# Side-chain changes in a minibinder against a bacterial toxin

The target is a bacterial toxin, or possibly one domain of it. Its binding site combines helices, strands and the neighbouring loops, with exposed tyrosines and several arginines.

Target sequence: MSEKSLIFTDYLKYRAQLRGFDLDLIEKIIRYSPERYIDSESYRFVVIGDHANKLVMIPYEETENTITPVTIHATTRQQIKFRLTTGRLSHE

Starting minibinder, 86 residues: SDEREAERIARRVAEELARNRRSRAGRRRVLDELAAILKRLRRSARSWRAYRSFRRAILSPDGGDFSEEEAYDFLLHGIFGVPRRQ

In silico complex, binder last:
Amino acid sequence: MSEKSLIFTDYLKYRAQLRGFDLDLIEKIIRYSPERYIDSESYRFVVIGDHANKLVMIPYEETENTITPVTIHATTRQQIKFRLTTGRLSHE
Amino acid sequence: SDEREAERIARRVAEELARNRRSRAGRRRVLDELAAILKRLRRSARSWRAYRSFRRAILSPDGGDFSEEEAYDFLLHGIFGVPRRQ
């Protein structure tokens, strides 16, 4: 089974460039991070990872053959805990 | 000029998006209006691709995480295709 193709959209690339996020590191987080959730409002997958000492949250969509990160933003352990507590995020 | 018009539209849309930072329904309404503008102006496939990526992110649950300046910049240069001066 081959790995799914990662698609970087125009806006994701712009946001990464503007906010100093490295697309290669974003890919590594999406493919290899063990910390993953489901967003209860969008039903998107959400992966958490460290980007050079910043904790980031990356919501993404997935098809049979592709993975598409939608956006990226810095987060905190407090925000993640709050979302888990309120049910906005749930374990896979 | 087309560039001046793009600047005015991008500024207006960015301001409206920022005003609706906490309202997904509000942001959806603004983006629907932008789509009507892009249709009226007969924008290219590239403009629509950029628009769709922007809409997808802005209408996400975390879609209010942008500054007005960031939205304006992407609207002007990403969606309307105005070249950067630097």
């Amino acid at each position: 089974m081959s790995e799914k193709s990662l698609i970087f959209t125009d806006y994701l690339k712009y946001r990464a460039q503007l906010r100093g996020f490295d697309l290669d590191l974003i890919e590594k987080i999406i493919r290899y991070s063990p910390e993953r959730y489901i967003d209860s409002e969008s039903y998107r997958f959400v992966v958490i990872g460290d980007h050079a000492n910043k904790l980031v949250m990356i919501p993404y969509e997935e098809t049979e053959n592709t993975i598409t990160p939608v956006t990226i933003h810095a987060t905190t352990r407090q925000q993640i805990k709050f979302r888990l507590t309120t049910g906005r995020l749930s374990h896979e | 000029s087309d560039e001046r018009e793009a600047e005015r539209i991008a500024r207006r849309v960015a301001e409206e998006l920022a005003r609706n930072r906490r309202s997904r329904a509000g942001r959806r309404r603004v983006l629907d209006e932008l789509a009507a503008i892009l249709k009226r102006l007969r924008r290219s496939a590239r403009s629509w691709r950029a628009y769709r990526s922007f809409r997808r992110a802005i209408l996400s649950p975390d879609g209010g995480d942008f500054s007005e300046e960031e939205a304006y910049d992407f609207l002007l240069h990403g969606i309307f295709g105005v070249p950067r001066r630097q």

At the start, binder helices 3 and 4 sit against target Y11 and Y14, while the loop between them reaches target R15, H73 and R83. Nothing here is measured: all structures and outcomes are computed. Each variant is made from the best design so far, called the baseline.

## 1. E70→L

Binder E70, in helix 4, makes a backbone hydrogen bond with target Y14, rests against L18 and forms a salt bridge with R19. The variant is predicted to bind far less tightly than the baseline. No reliable pose emerges. Leucine could suit target L18, but it cannot pair with R19, which probably matters more.

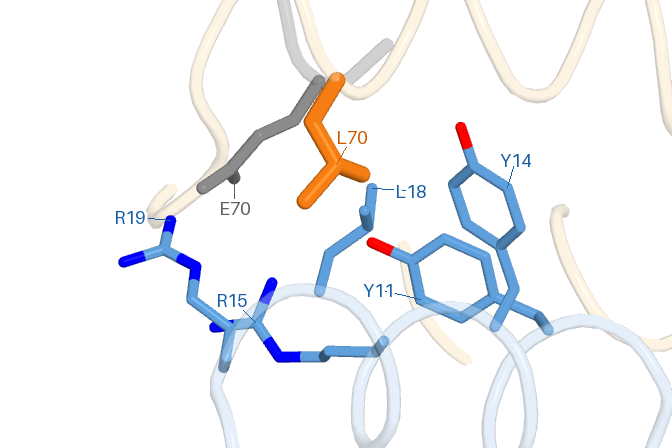
E70→L near target Y14, L18 and R19, with the old side chain gray, the new one orange and target residues blue. These views use one predicted model apiece and draw its polar contacts as dashes; the discussion ignores those that don't recur across predictions.

## 2. R56→H/E70→D/F74→L

In helix 3, binder R56 pairs with target E61 and touches V70. In helix 4, E70 pairs with target R19, and F74 lies against target D10, Y11 and Y14. Predicted affinity drops sharply. The binder's placement becomes uncertain. A shorter acid or a missing aromatic ring could hurt, but these changes cannot be separated.

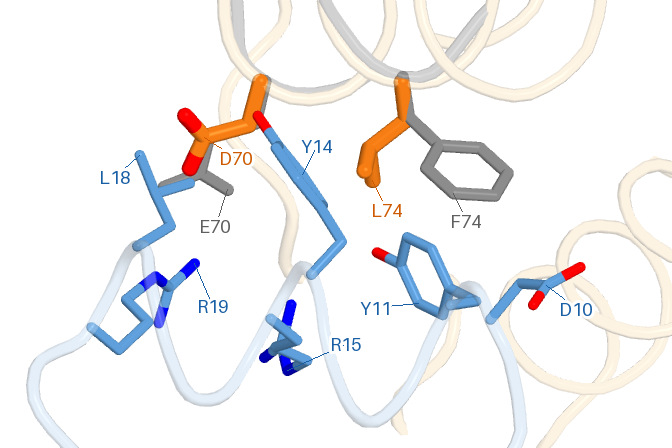
F74→L and E70→D overlaid on the earlier pose, near target Y11, Y14 and R19.

## 3. E70→Q

Binder E70, the partner of target R19, becomes a neutral amide of similar size. Swapped into the baseline, this change severely impairs modelled binding. Q70 keeps the contacts with target Y14 and L18 but loses the salt bridge, which points to the charge as the important feature.

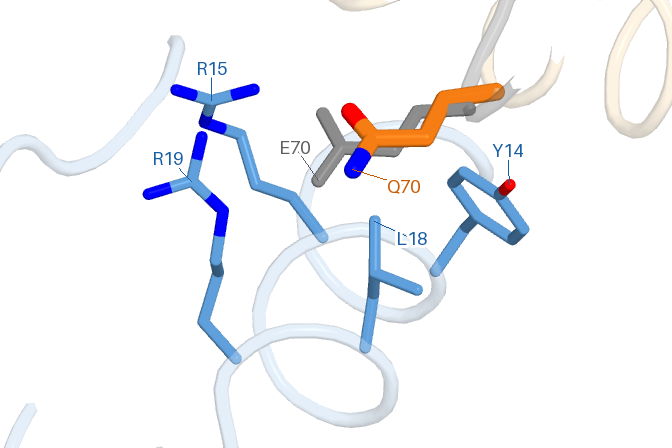
E70→Q beside target Y14, L18 and R19.

## 4. A57→S/L76→K

Binder A57, in helix 3, touches target Y11, while L76 in helix 4 has no consistent target contact. The prediction is a regression from the baseline. S57 still meets target Y11, K76 stays off the interface, and binder S53 trades packing for a hydrogen bond with target T9. A hydroxyl may suit the spot poorly, or lysine may disturb the binder's fold.

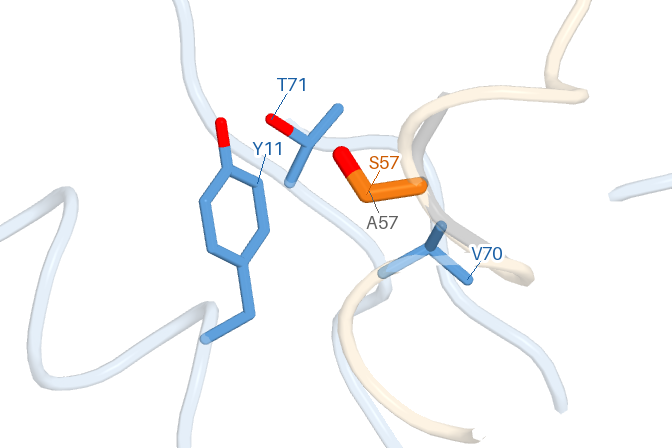
A57→S beside target Y11, V70 and T71.

## 5. D62→N/D65→E

Both binder loop aspartates touch target H73, with D62 also pairing with target R83 and D65 with target R15. With these changes, the expected result is better binding, and both enter the baseline. N62 hydrogen bonds to target R83 and lies against M57 and H73. E65 keeps the backbone bond with target R15 and gains a hydrogen bond to H73, perhaps through its longer reach. Either change could be responsible.

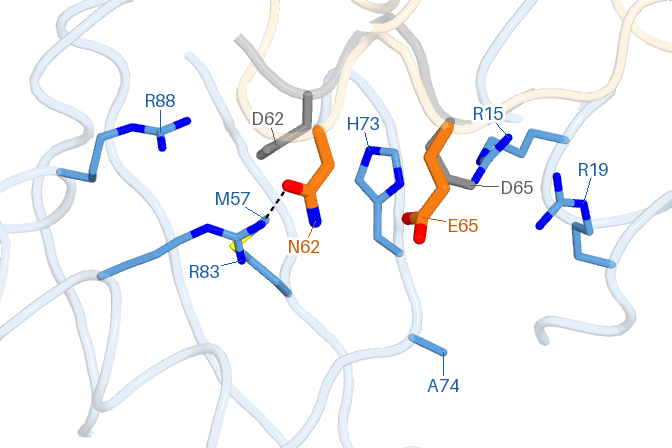
D62→N and D65→E among target R15, M57, H73 and R83.

## 6. R24→Y/L41→A/N62→D

In binder helix 2, R24 grazes target E41 and S42, while L41 has no regular target partner. Binder N62 contacts target M57, H73 and R83. This variant is predicted to bind much more weakly. Neither Y24 nor A41 holds a target contact. D62 regains its salt bridge to target R83, but binder P61 and E65 lose hydrogen bonds to target H73, so a disturbed loop is one possible cause.

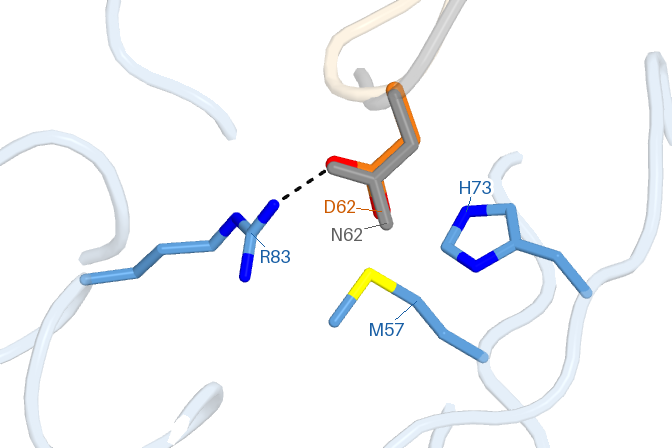
N62→D beside target M57, H73 and R83.

## 7. A50→S/R56→K/A57→V

Along binder helix 3, A50 brushes target D10, R56 pairs with target E61 close to the positive R44, and A57 fits against target Y11, V70 and T71. Predicted affinity falls steeply. There is no dependable pose to inspect, although branched valine may crowd the space that alanine fills.

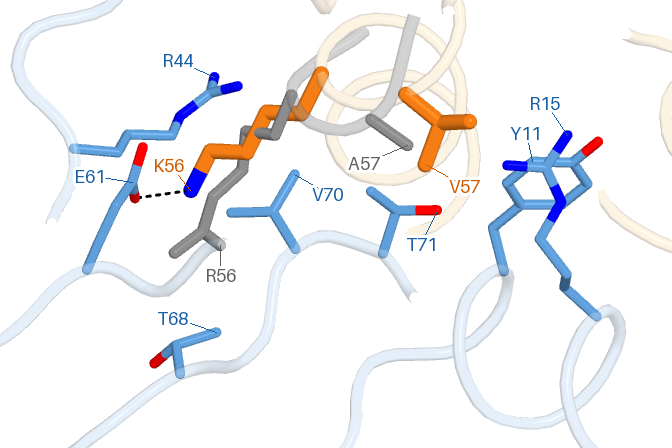
R56→K and A57→V near target Y11, R44, E61 and V70.

## 8. S53→A/R56→A/G78→T

Binder S53, in helix 3, touches target T9 and hydrogen bonds to the Y11 backbone. Binder R56 lies by target R44, E61 and V70, and G78 in helix 4 makes no lasting contact. Together the changes boost predicted binding, and all are carried forward.

A53 and A56 keep contact with target T9 and V70 respectively, and T78 reaches target D10. Binder L59 gains a backbone hydrogen bond with target R88 and binder R24 pairs with target E41, although the salt bridges to target D10 and E61 go. Less repulsion from target R44 may help, as may the new packing.

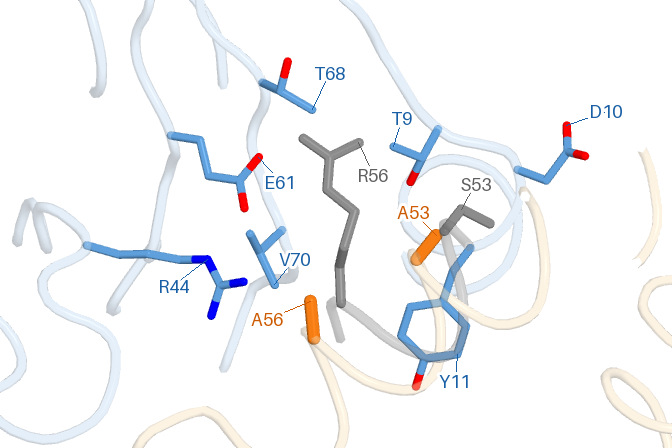
S53→A and R56→A near target T9, Y11, R44 and V70.

## 9. G63→R/D73→Y/F74→G

Binder loop residue G63 skims target H73. In helix 4, D73 hydrogen bonds to target Y14, and F74 covers target D10, Y11 and Y14. The computed outcome is a major regression. No convincing complex forms. Removing the phenyl ring plausibly leaves a gap, and glycine may also weaken the helix.

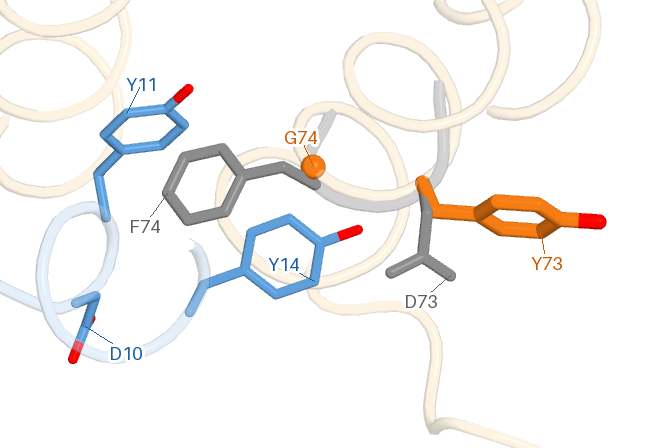
D73→Y and F74→G overlaid on the earlier pose, with target D10, Y11 and Y14.

## 10. N62→D

Binder N62 touches target M57 and H73, with a backbone hydrogen bond to H73 and another hydrogen bond to R83. Were the binder to take this change alone, a large loss of binding would be expected. D62 forms a salt bridge with target R83 but loses the bond to H73, and binder L59 and P61 lose contacts with target R88. The neutral amide seems to seat the loop better, even beside an arginine.

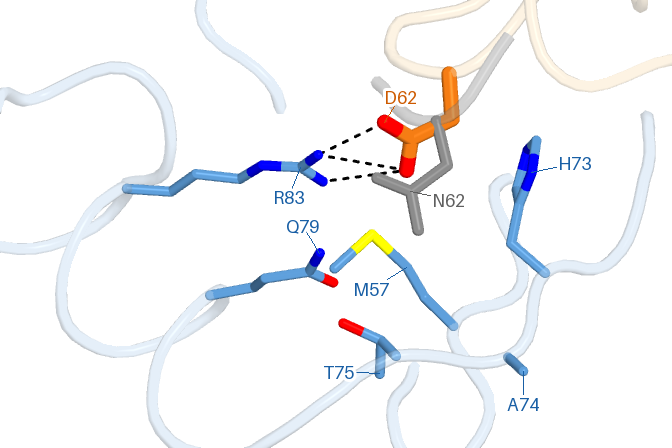
N62→D among target M57, H73, Q79 and R83.

## 11. F54→A/P61→T/E65→Q

Binder F54, in helix 3, leans on target Y11. In the loop, P61 meets target D39, M57 and R88, and E65 now pairs with target R15 and R19. The variant binds far less tightly in the prediction. Its pose is unresolved, and the loss of aromatic packing, loop stiffness or charge could each contribute.

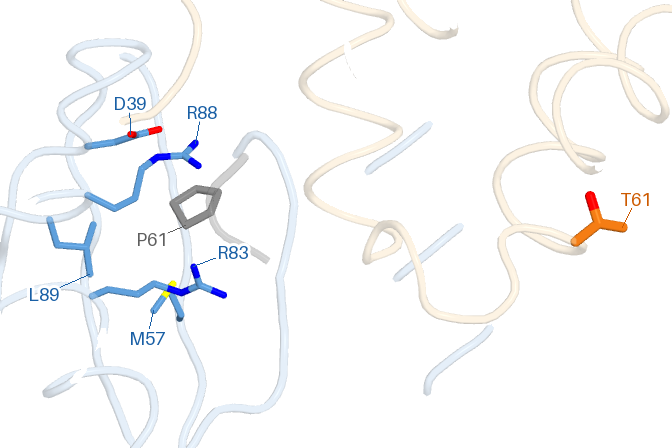
P61→T overlaid on the earlier pose, near target D39, M57 and R88.

## 12. R24→Y

Binder R24 now forms a salt bridge with target E41 but also sits near the positive target R88. Predicted affinity goes up, and Y24 joins the baseline. The ring lies against both residues, and binder P61 gains contact with target L89. Tyrosine probably replaces repulsion with packing. Variant 6 includes the same change, but there its companions or the earlier baseline may mask the benefit.

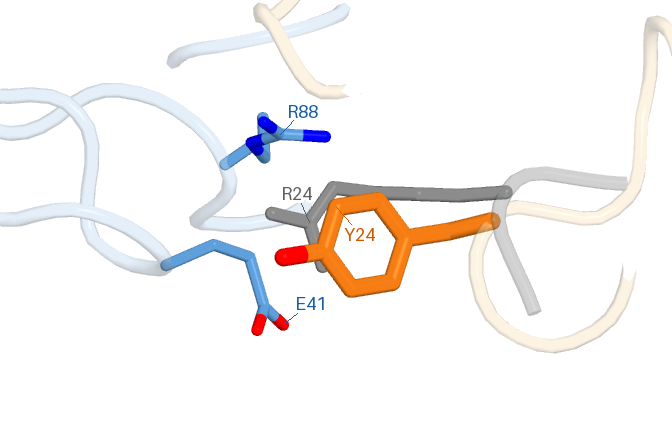
R24→Y beside target E41 and R88.

## 13. L59→Y/N62→I

Binder L59, at the end of helix 3, has a backbone hydrogen bond with target R88, while N62 bonds to target H73 and R83. Placed in the baseline, the pair greatly impairs modelled binding. Y59 keeps its bond. I62 touches target M57 and H73 without hydrogen bonding, and binder E65 loses its links to target R19 and H73. Packing alone apparently cannot replace this polar network.

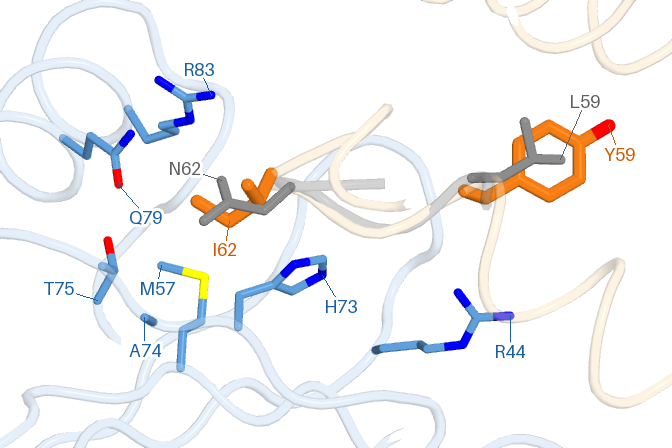
L59→Y and N62→I near target R44, M57, H73 and R83.

## 14. S60→G/P61→W/G63→T

In the binder loop, S60 and G63 make only glancing contacts, while P61 nestles against target D39, R88 and L89. The prediction is a steep step down from the baseline. With no trustworthy pose, the cause is uncertain, but added bulk and altered flexibility could reshape the loop.

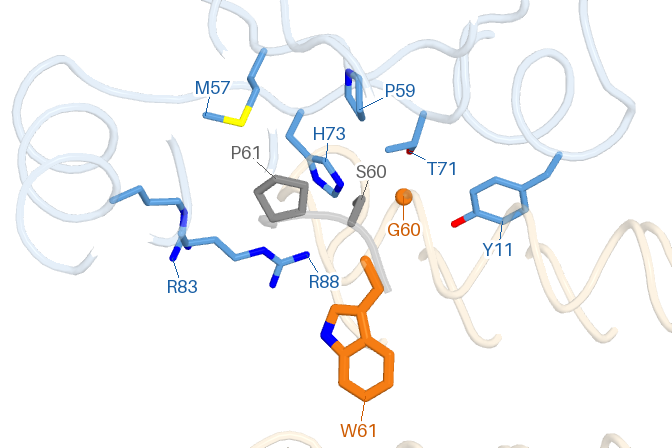
S60→G and P61→W overlaid on the earlier pose, near target M57, P59, H73 and R88.

## 15. F54→W/S67→W

Binder F54 contacts target Y11, and binder loop residue S67 just reaches target R19. With both tryptophans, binding would be expected to suffer badly. The binder finds no well-defined position. The larger rings might crowd target Y11 or obstruct the salt bridges to target R19.

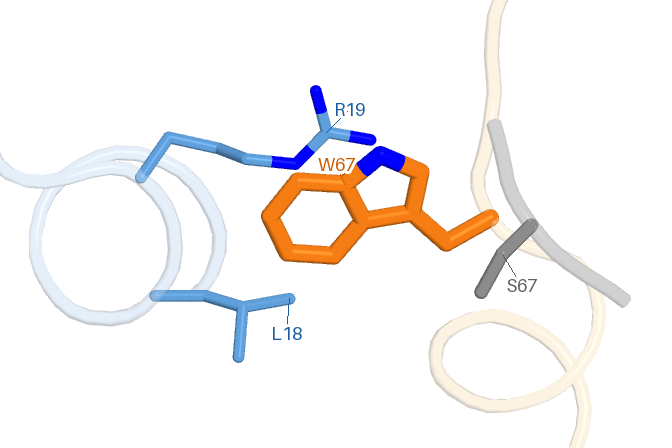
S67→W overlaid on the earlier pose, beside target L18 and R19.

## 16. N62→Y/E65→D

Binder N62 bonds to target H73 and R83, and E65 links target R15, R19 and H73. This variant is modelled as binding much less tightly. Its placement is unclear. Tyrosine may be too bulky, or aspartate too short to reach all of glutamate's partners.

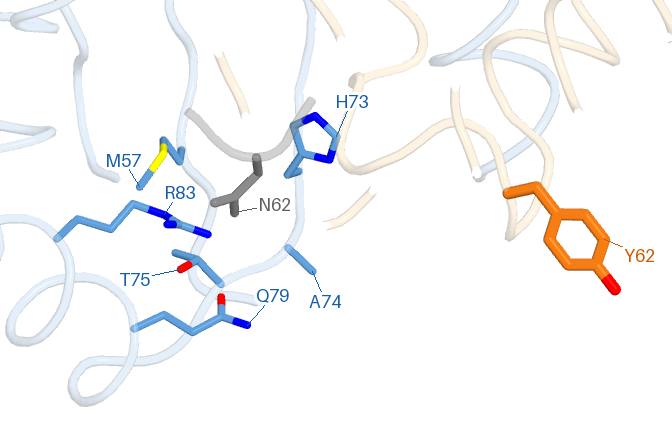
N62→Y overlaid on the earlier pose, near target M57, H73 and R83.

## 17. A53→S

Binder A53 rests against target T9. Predicted affinity stays about the same, and the baseline keeps alanine. S53 restores the hydrogen bond to the target Y11 backbone, and binder R49 again pairs with target D10. These contacts may only repay the cost of displacing water. The result also suggests that S53→A is not the main source of the gain in variant 8.

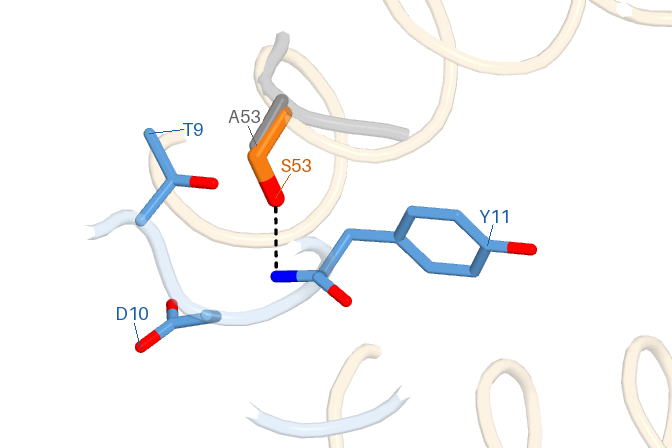
A53→S beside target T9, D10 and Y11.

## 18. A53→I

The same binder alanine beside target T9 becomes a larger, branched residue. The change strongly impairs computed binding. I53 still touches target T9, but binder T78 loses target D10, while P61 and E70 gain contacts with target M57 and Y14 respectively. Since alanine and serine both fit, the extra bulk probably shifts how the helices sit.

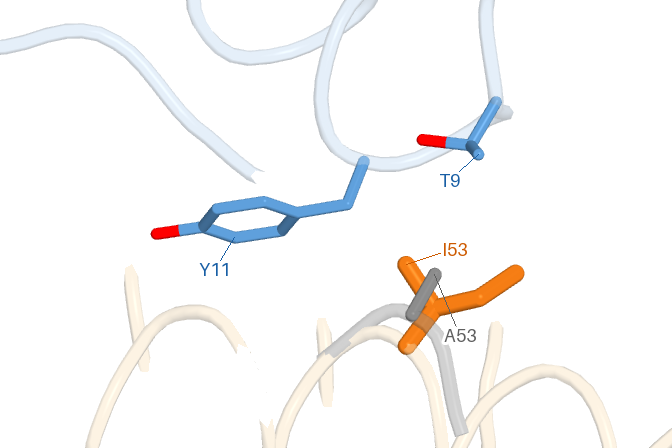
A53→I beside target T9 and Y11.

## What this target wants from a binder

The best design is variant 12, carrying R24→Y/S53→A/R56→A/D62→N/D65→E/G78→T. It is predicted to bind far better than the start, with a confidently modelled interface.

Final sequence: SDEREAERIARRVAEELARNRRSYAGRRRVLDELAAILKRLRRSARSWRAYRAFRAAILSPNGGEFSEEEAYDFLLHTIFGVPRRQ

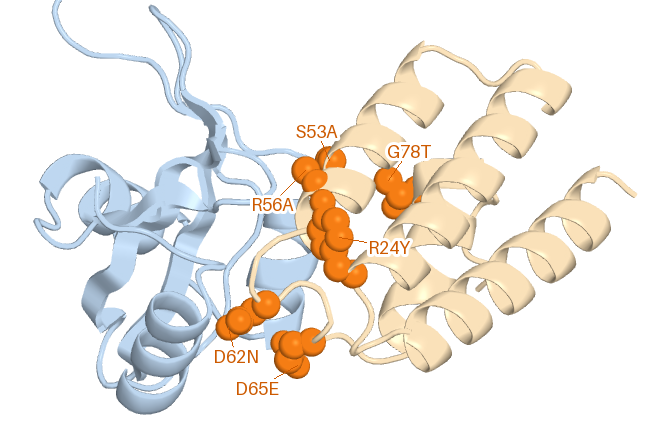
The final complex, with the target pale blue, the binder pale orange and side chains that differ from the start as orange spheres.

The predictions favor glutamates at binder positions 65 and 70, facing the target helix that carries R15 and R19. At binder position 62 they favor neutral asparagine, bonding to target H73 and R83, and at position 24 tyrosine against target E41 and R88. Single changes support the choices at 24, 62 and 70.

Around target Y11 and Y14, the favored binder keeps aromatic F54 and F74 and hydrogen-bonding D73. Binder P61 sits against target D39, R88 and L89, and T78 against target D10. These positions change only in combinations, so their individual importance is less certain. The contact face of helix 3 does best with small residues: alanine or serine at 53, and probably alanine at 56 and 57.

The predictions argue against removing the charge at binder position 70, placing aspartate at 62 or adding bulk at 53. More tentatively, they disfavor large side chains in the binder loop and positive charges beside target R44 or R88.